Antibody recognition of a helix-turn-helix protein

The target is a helix-turn-helix protein from the Terrabacteria group.

Target sequence: MIKSEPRLWLIEKRGANNQQEVASKAGIDRSFYSQIENGSRNPSVNTAKKIAKALNFEWTLFFNQYGGDRQQ

Starting antibody Fv: VH: EVQLVESGGGLVQPGGSLKLSCAASGFTFSDYYMNWVRQAPGKGLEWVARILIKQLNYDTYYADSVKDRFTISRDDSKNTAYLQMNNLKTEDTAVYYCARGDQTSGYNLDYWGQGTLVTVSS VL: QTVVTQEPSLTVSPGGTVTLTCGSSTGAVTARYLANWVQQKPGQAPRGLIGSTNKRLSGTPARFSGSLLGGKAALTLSGVQPEDEAEYYCLLWVVGSSVFGGGTKLTVL

Predicted complex (target, then binder):
């Protein structure tokens, strides 16, 4: 288990849509999307691209200053 | 040194329009969310709007009190954020501050400008 | 509609300790609300002190600390100085918005 903060930018990007709607659009399981959103799991590059396409943002955000943990 | 300088305030009649600018320096402007916050004379702070970064498609968010009347925007090539205010009302009279979102979350307002006064009066 | 509630005023002696609180109408304030504390002295622009509940922002003196306490965000000043006399605003993040409390006027006597 990875301890991380929720991805607040992702929560805000999802907005009023529920997690199931985003997960379906991204072609991934809802519980997996929920774990990515709450920060307990990191997406692969492929999963990051699917979510980013579904919500219209740059997938590299998962791996920089606002995304998941960056190794120091 | 981080600096934010608001301009464009002034006197305008109800129903009028005004565009505010927030000129930024001392940091990589394109990496930061930007916010507008206002303060009516003798009153507290009210958050007005936020604009995100290019990687988040420049998404914008507004307080209900200004939604559909105000538009926040940014020009990263000019290091400037804007607030277009339309259909102004007397309750929009305030000092308008721009504030920078921080690097860790994006939602902590770490640096503020000195404000520009907007007066909406007949 | 989130309403953020702060004490209207508090008084503390120089060198004393005071805690300001910030409650939400929607329930307990958690770390997810990203509580900010903003200082404003008379006639001056606001200044960010604390973000993300407990993180001192740039230039914030060590005597300021943030926490969660009793279902509210809290700002604690230890060893209060006369220059700490100011109005203190709490800001809570909610999805798609941010909401200020009404502010606490801190008097140092």
């Amino acid at each position: 288990m990875i301890k991380s903060e929720p991805r607040l930018w992702l929560i805000e990007k999802r907005g009023a849509n529920n997690q199931q709607e985003v997960a379906s659009k991204a072609g991934i399981d809802r519980s997996f999307y929920s774990q990515i959103e709450n920060g307990s799991r990191n997406p692969s590059v492929n999963t990051a691209k699917k979510i980013a396409k579904a919500l219209n943002f740059e997938w590299t955000l998962f791996f920089n200053q606002y995304g998941g943990d960056r190794q120091q | 040194e981080v600096q934010l300088v608001e301009s464009g305030g002034g006197l305008v009649q109800p129903g009028g329009s005004l565009k505010l600018s927030c000129a930024a320096s001392g940091f990589t402007f394109s990496d930061y969310y930007m916010n507008w916050v206002r303060q009516a004379p003798g009153k507290g702070l009210e958050w007005v709007a936020r604009i995100l970064i290019k990687q988040l498609n420049y998404d914008t968010y507004y307080a209900d009190s200004v939604k559909d009347r105000f538009t926040i925007s940014r020009d990263d090539s000019k290091n400037t954020a804007y607030l277009q205010m339309n259909n102004l009302k007397t309750e929009d009279t305030a000092v308008y501050y721009c504030a920078r979102g921080d690097q860790t979350s994006g939602y902590n307002l770490d640096y503020w400008g000195q404000g520009t006064l907007v007066t909406v009066s007949s | 509609q989130t309403v953020v509630t702060q004490e209207p005023s508090l008084t503390v002696s120089p060198g004393g300790t005071v805690t300001l609180t910030c409650g939400s109408s929607t329930g307990a304030v958690t770390a997810r609300y990203l509580a900010n504390w903003v200082q404003q002295k008379p006639g001056q622009a606001p200044r960010g002190l604390i973000g993300s509940t407990n993180k001192r922002l740039s230039g914030t003196p060590a005597r300021f600390s943030g926490s969660l306490l009793g279902g509210k965000a809290a700002l604690t000043l230890s060893g209060v100085q006369p220059e700490d006399e100011a109005e203190y605003y709490c800001l809570l993040w909610v999805v798609g918005s941010s909401v200020f409390g009404g502010g606490t006027k801190l008097t140092v006597l």

All structures here are computed models, and the binding outcomes are predicted from them, not measured.

The first variant is heavy Y32I + L56F. (Antibody residues are marked heavy or light and numbered sequentially along each chain.) Heavy Y32 only grazes target Y66, while heavy L56 lies against target W9, F57 and L61 and hydrogen-bonds through its backbone to target K13. Computed binding goes down sharply, and the starting design remains the template, the best design so far. The variant has no reliable pose, but phenylalanine may be too bulky for the leucine's hydrophobic site.

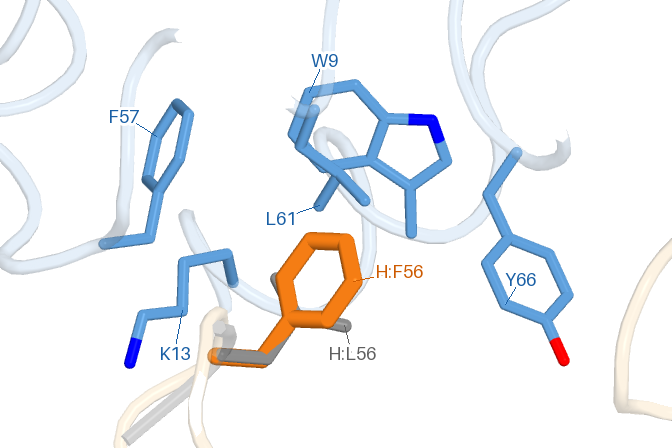
Heavy L56F laid onto the template's pose, with the old side chain gray, the new one orange, and target W9, K13, F57, L61 and Y66 blue. In every panel, a dashed line is a polar contact in that particular model; the text follows the consensus of the predictions, so the two can differ.

Heavy Y33W + S105Y enlarges two residues near target Y66: the tyrosine rests against it, and the serine scarcely reaches it. This variant is predicted to bind far worse. The model cannot place it with confidence, perhaps because the larger rings crowd target Y66.

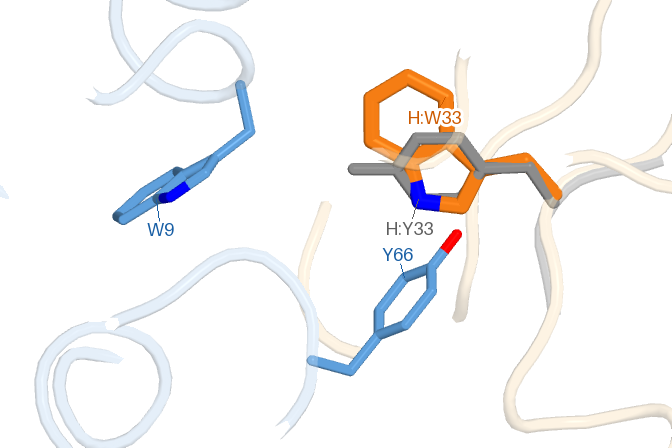
Heavy Y33W with target W9 and Y66.

Heavy G106F + Y107V and light W93Y + G96H alter both CDR3 loops together. Heavy Y107 and light W93 each cover target L8 and E12 and hydrogen-bond to the latter, as does the backbone of light G96. Heavy G106 skims target Y66. The modelled interaction gets much weaker. No dependable pose emerges, plausibly because several partners of one glutamate are disturbed at once.

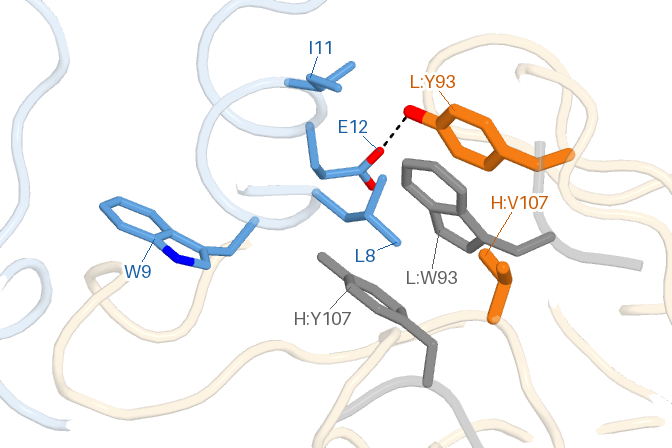
Light W93Y and heavy Y107V with target L8, W9, I11 and E12.

In heavy Y32F + L56Y + T104S + S105G, the leucine on target W9, F57 and L61 changes along with three residues at the fringe of target Y66. By the model, the variant is far less likely to bind. Its placement is uncertain. A second loss with an aromatic at heavy 56 suggests limited room, although neither variant isolates that edit.

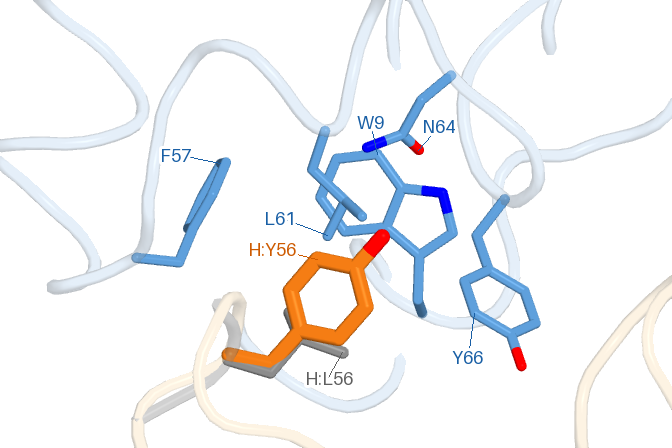
Heavy L56Y laid onto the template's pose, with target W9, F57, L61, N64 and Y66.

Heavy Q103N shortens a CDR-H3 side chain that hydrogen-bonds to target Q65. Computed binding stays about level, and the template is kept. Asparagine hardly reaches target Q65, so that bond probably contributes little.

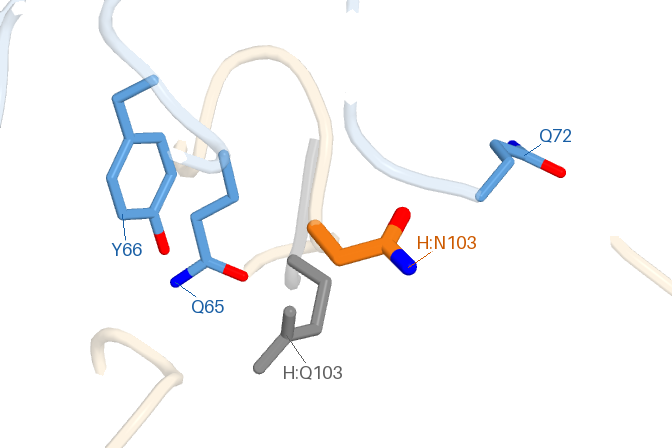
Heavy Q103N with target Q65, Y66 and Q72.

Light W93L replaces the CDR-L3 indole that covers target L8 and E12 and bonds to the glutamate. With this edit alone, the antibody is predicted to bind far worse. It has no convincing pose. Leucine is hydrophobic too, but likely cannot replace the broad, flat face of tryptophan.

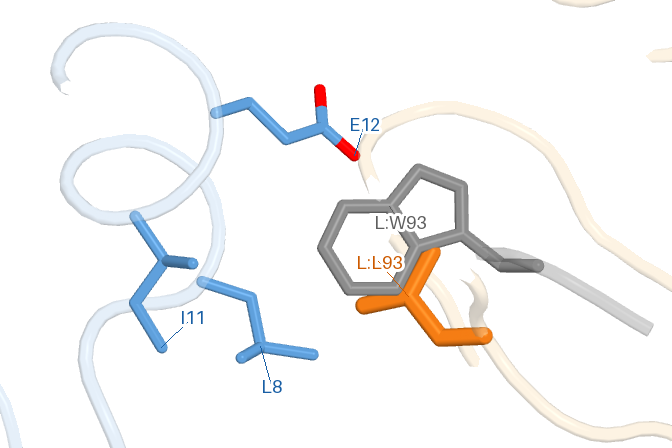
Light W93L with target L8, I11 and E12.

Heavy R50Y + Y107N changes two partners of target E12. The arginine forms a salt bridge with it, and the tyrosine hydrogen-bonds to it while also touching target L8. Computed binding drops steeply. The model settles on no pose, and the lost charge, the lost ring or both could be responsible.

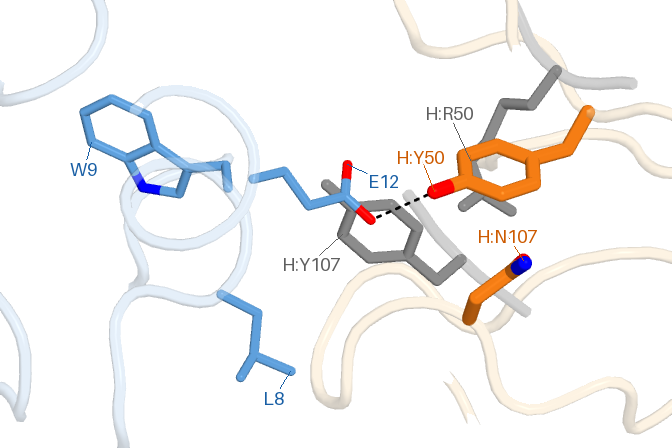
Heavy R50Y + Y107N with target L8, W9 and E12.

Heavy N57R + Q103Y replaces a CDR-H2 asparagine that brushes target K13 and N56, and the glutamine bonded to target Q65. The modelled interaction gets stronger, and this variant becomes the template. Heavy R57 lies along target N56 and F57, hydrogen-bonds to the former and forms a salt bridge with target E58. Heavy Y103 rests on target Y66 and makes hydrogen bonds with target Q65 and R70. Elsewhere, heavy Q55 gains contact with target L61, while heavy Y33 loses its packing against target Y66. Arginine's reach and charge plausibly help, but the two edits cannot be separated.

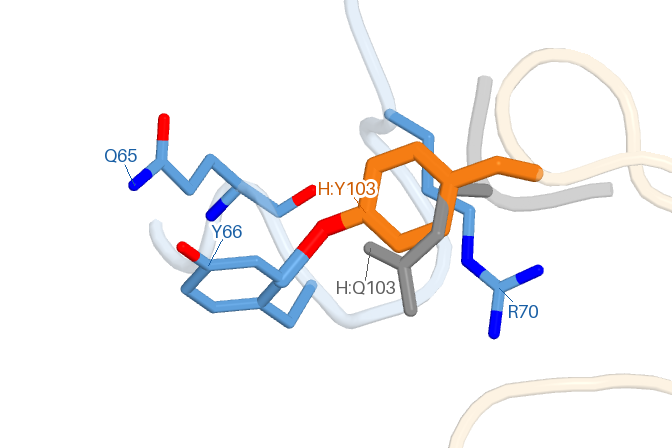
Heavy Q103Y with target Q65, Y66 and R70.

Heavy D31W + L56V + R57H + Y103S changes both new residues, the leucine on the hydrophobic patch, and an aspartate whose backbone now bonds to target R70. The result is predicted to bind much worse than the new template. No pose is trustworthy, though the shorter side chains may well fall short of their partners.

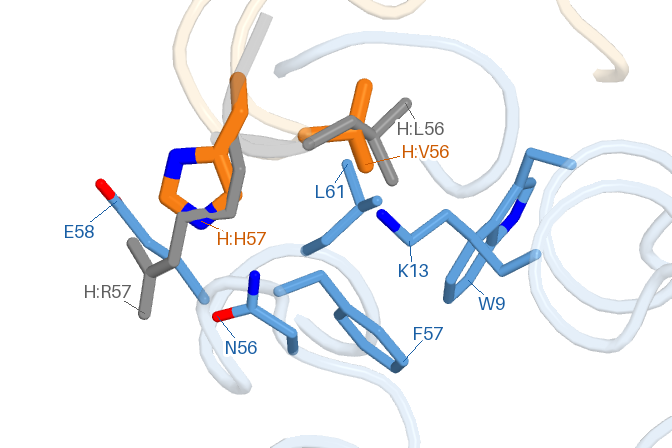
Heavy L56V + R57H with target W9, K13, N56, F57, E58 and L61.

Heavy D31N neutralizes that same CDR-H1 aspartate beside target R70 while keeping its size. Computed binding goes up, and the edit joins the template. The asparagine loses the backbone bond and only grazes target Y66, so the contacts do not explain the gain.

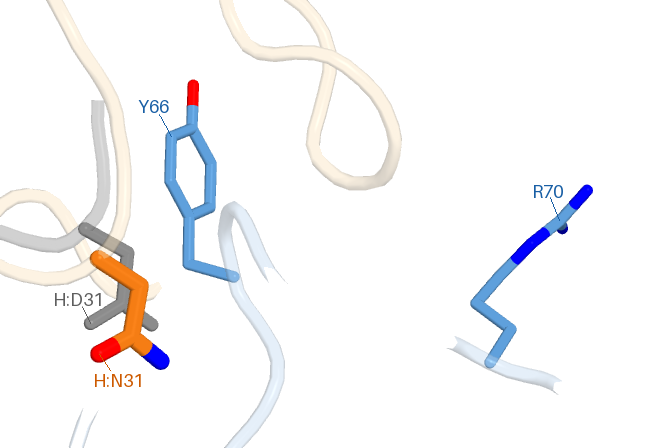
Heavy D31N with target Y66 and R70.

Heavy Y103F + light G96Y removes a hydroxyl from the ring on target Y66 and adds a side chain where the backbone bonds to target E12. The model makes binding far less likely. The pose moves: heavy F103 meets target G67 and R70, heavy N31 and Y32 reach target G67, and light Y96 keeps its bond while touching target G15. Bulk in place of glycine may force the move, though either edit could be the cause.

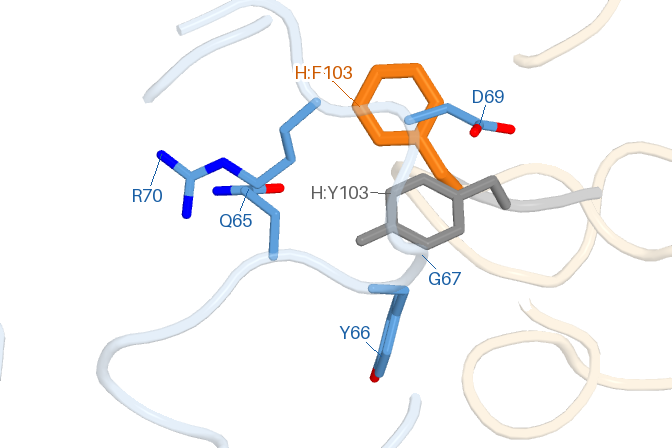
Heavy Y103F with target Q65, Y66, G67, D69 and R70.

The next variant combines heavy R50K + Q55P + Y103T with light Y33L. Heavy R50 pairs with target E12, and heavy Y103 rests on target Y66. Heavy Q55 touches target E58 and L61, sharing a backbone hydrogen bond with the former, while light Y33 has no lasting contact. The variant is predicted to bind better and becomes the template. Lysine keeps the salt bridge and proline the backbone bond, but threonine hardly meets target Y66, and light W93 loses its bond to target E12. The contacts offer no clear reason for the gain, although proline may stiffen CDR-H2 in a suitable shape.

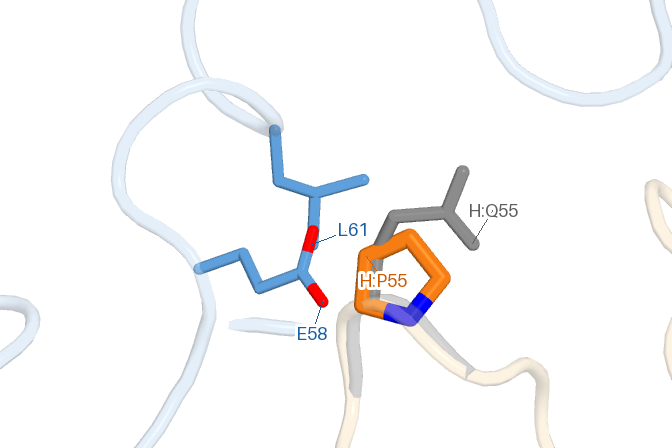
Heavy Q55P with target E58 and L61.

Heavy D59L puts a hydrophobic side chain in place of the CDR-H2 aspartate paired with target K13. The modelled interaction weakens greatly. Leucine still touches the lysine and light W93 regains its bond to target E12, but the salt bridge is gone and the antibody shifts. Negative charge appears to matter here more than contact alone.

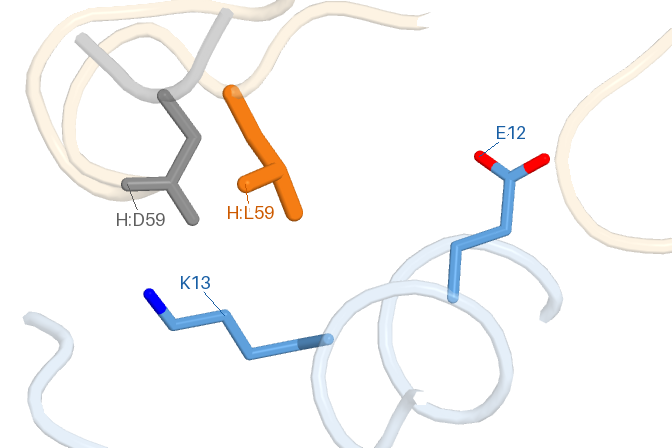
Heavy D59L with target E12 and K13.

Heavy N31D + Y32F + Y107F comes with light L34F. In the current template, heavy N31 hydrogen-bonds to the backbone of target G67 and G68, and heavy Y32 to that of target G67. Heavy Y107 touches target L8 and W9 and bonds to target E12, while light L34 leans on target L8. Computed binding falls a long way. Heavy D31 now lies against target Y66, heavy F32 loses steady contact, and heavy F107 loses its bond and its contact with target W9. Light F34 still meets target L8. The missing hydrogen bonds are a likely cause.

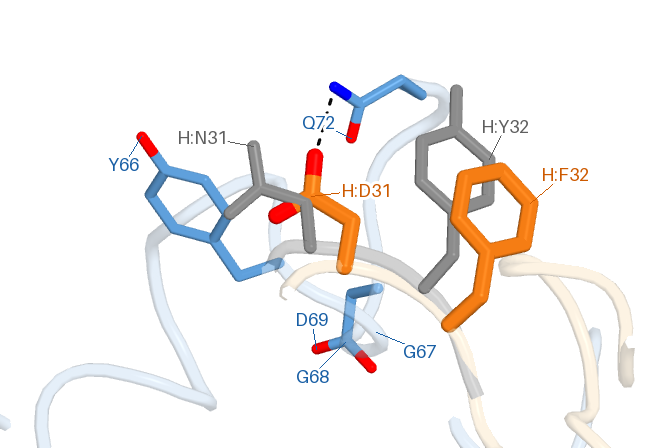
Heavy N31D + Y32F with target Y66, G67, G68, D69 and Q72.

Heavy N31F + Y32F + D59E + Y107F alters those same partners of target G67, G68 and E12, and lengthens the acid paired with target K13. This variant is predicted to bind worse. Heavy E59 keeps the salt bridge and heavy F31 the backbone bond to target G67, but all three phenylalanines lack their predecessors' side-chain hydrogen bonds. New bonds from heavy T103 to target Y66 and light W93 to target E12 apparently do not compensate.

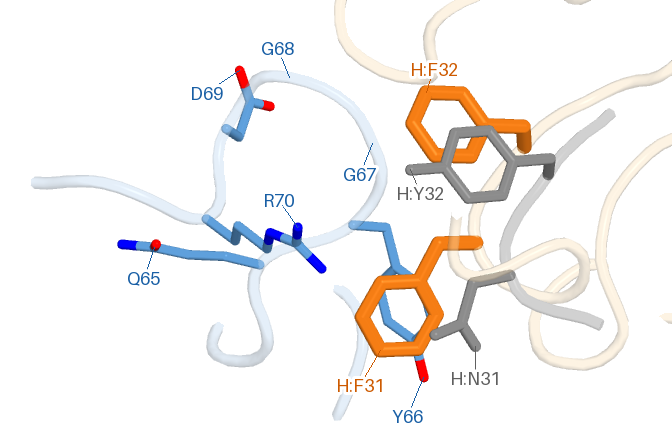
Heavy N31F + Y32F with target Q65 through R70.

Heavy R57Y + G106N replaces the arginine spanning target N56, F57 and E58, and a glycine at the edge of target Y66. By the model, binding becomes less likely. Tyrosine covers the same three residues and hydrogen-bonds to target E58, while asparagine only brushes target G67. Losing the salt bridge and the bond to target N56 is a plausible cause, though the glycine edit may contribute.

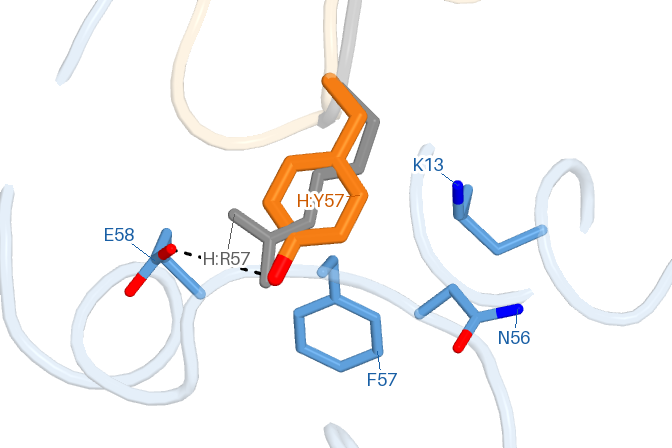
Heavy R57Y with target K13, N56, F57 and E58.

The best design overall carries heavy D31N + R50K + Q55P + N57R + Q103T and light Y33L, and is predicted to bind far better than the start, with a confidently modelled interface.

Final sequence: VH: EVQLVESGGGLVQPGGSLKLSCAASGFTFSNYYMNWVRQAPGKGLEWVAKILIKPLRYDTYYADSVKDRFTISRDDSKNTAYLQMNNLKTEDTAVYYCARGDTTSGYNLDYWGQGTLVTVSS VL: QTVVTQEPSLTVSPGGTVTLTCGSSTGAVTARLLANWVQQKPGQAPRGLIGSTNKRLSGTPARFSGSLLGGKAALTLSGVQPEDEAEYYCLLWVVGSSVFGGGTKLTVL

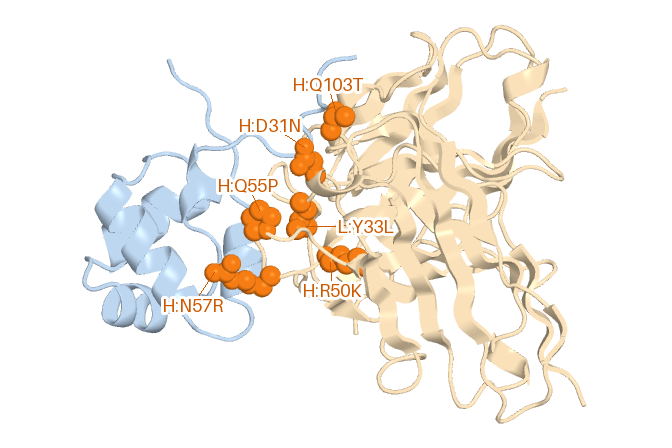
The final complex, with the target pale blue, the antibody pale orange and side chains that differ from the start as orange spheres.

Around target L8 and E12, the predictions favor tryptophan at light 93, tyrosine at heavy 107, a positive charge at heavy 50 and glycine at light 96. Only the tryptophan is tested alone, and its ring seems more important than its hydrogen bond, which the best design lacks. In CDR-H2 they favor an acid at heavy 59 for target K13, leucine at heavy 56 for target W9 and L61, and arginine at heavy 57 for target N56 and E58, with proline accepted at heavy 55. Along target Y66 to G68, they favor asparagine at heavy 31 and tyrosines at heavy 32 and 33, while heavy 103 accepts several side chains. They weigh most clearly against leucine at light 93 or heavy 59 and, on the evidence of combined edits, against resizing heavy 56, enlarging the interface glycines, or stripping the hydroxyls from heavy Y32 and Y107.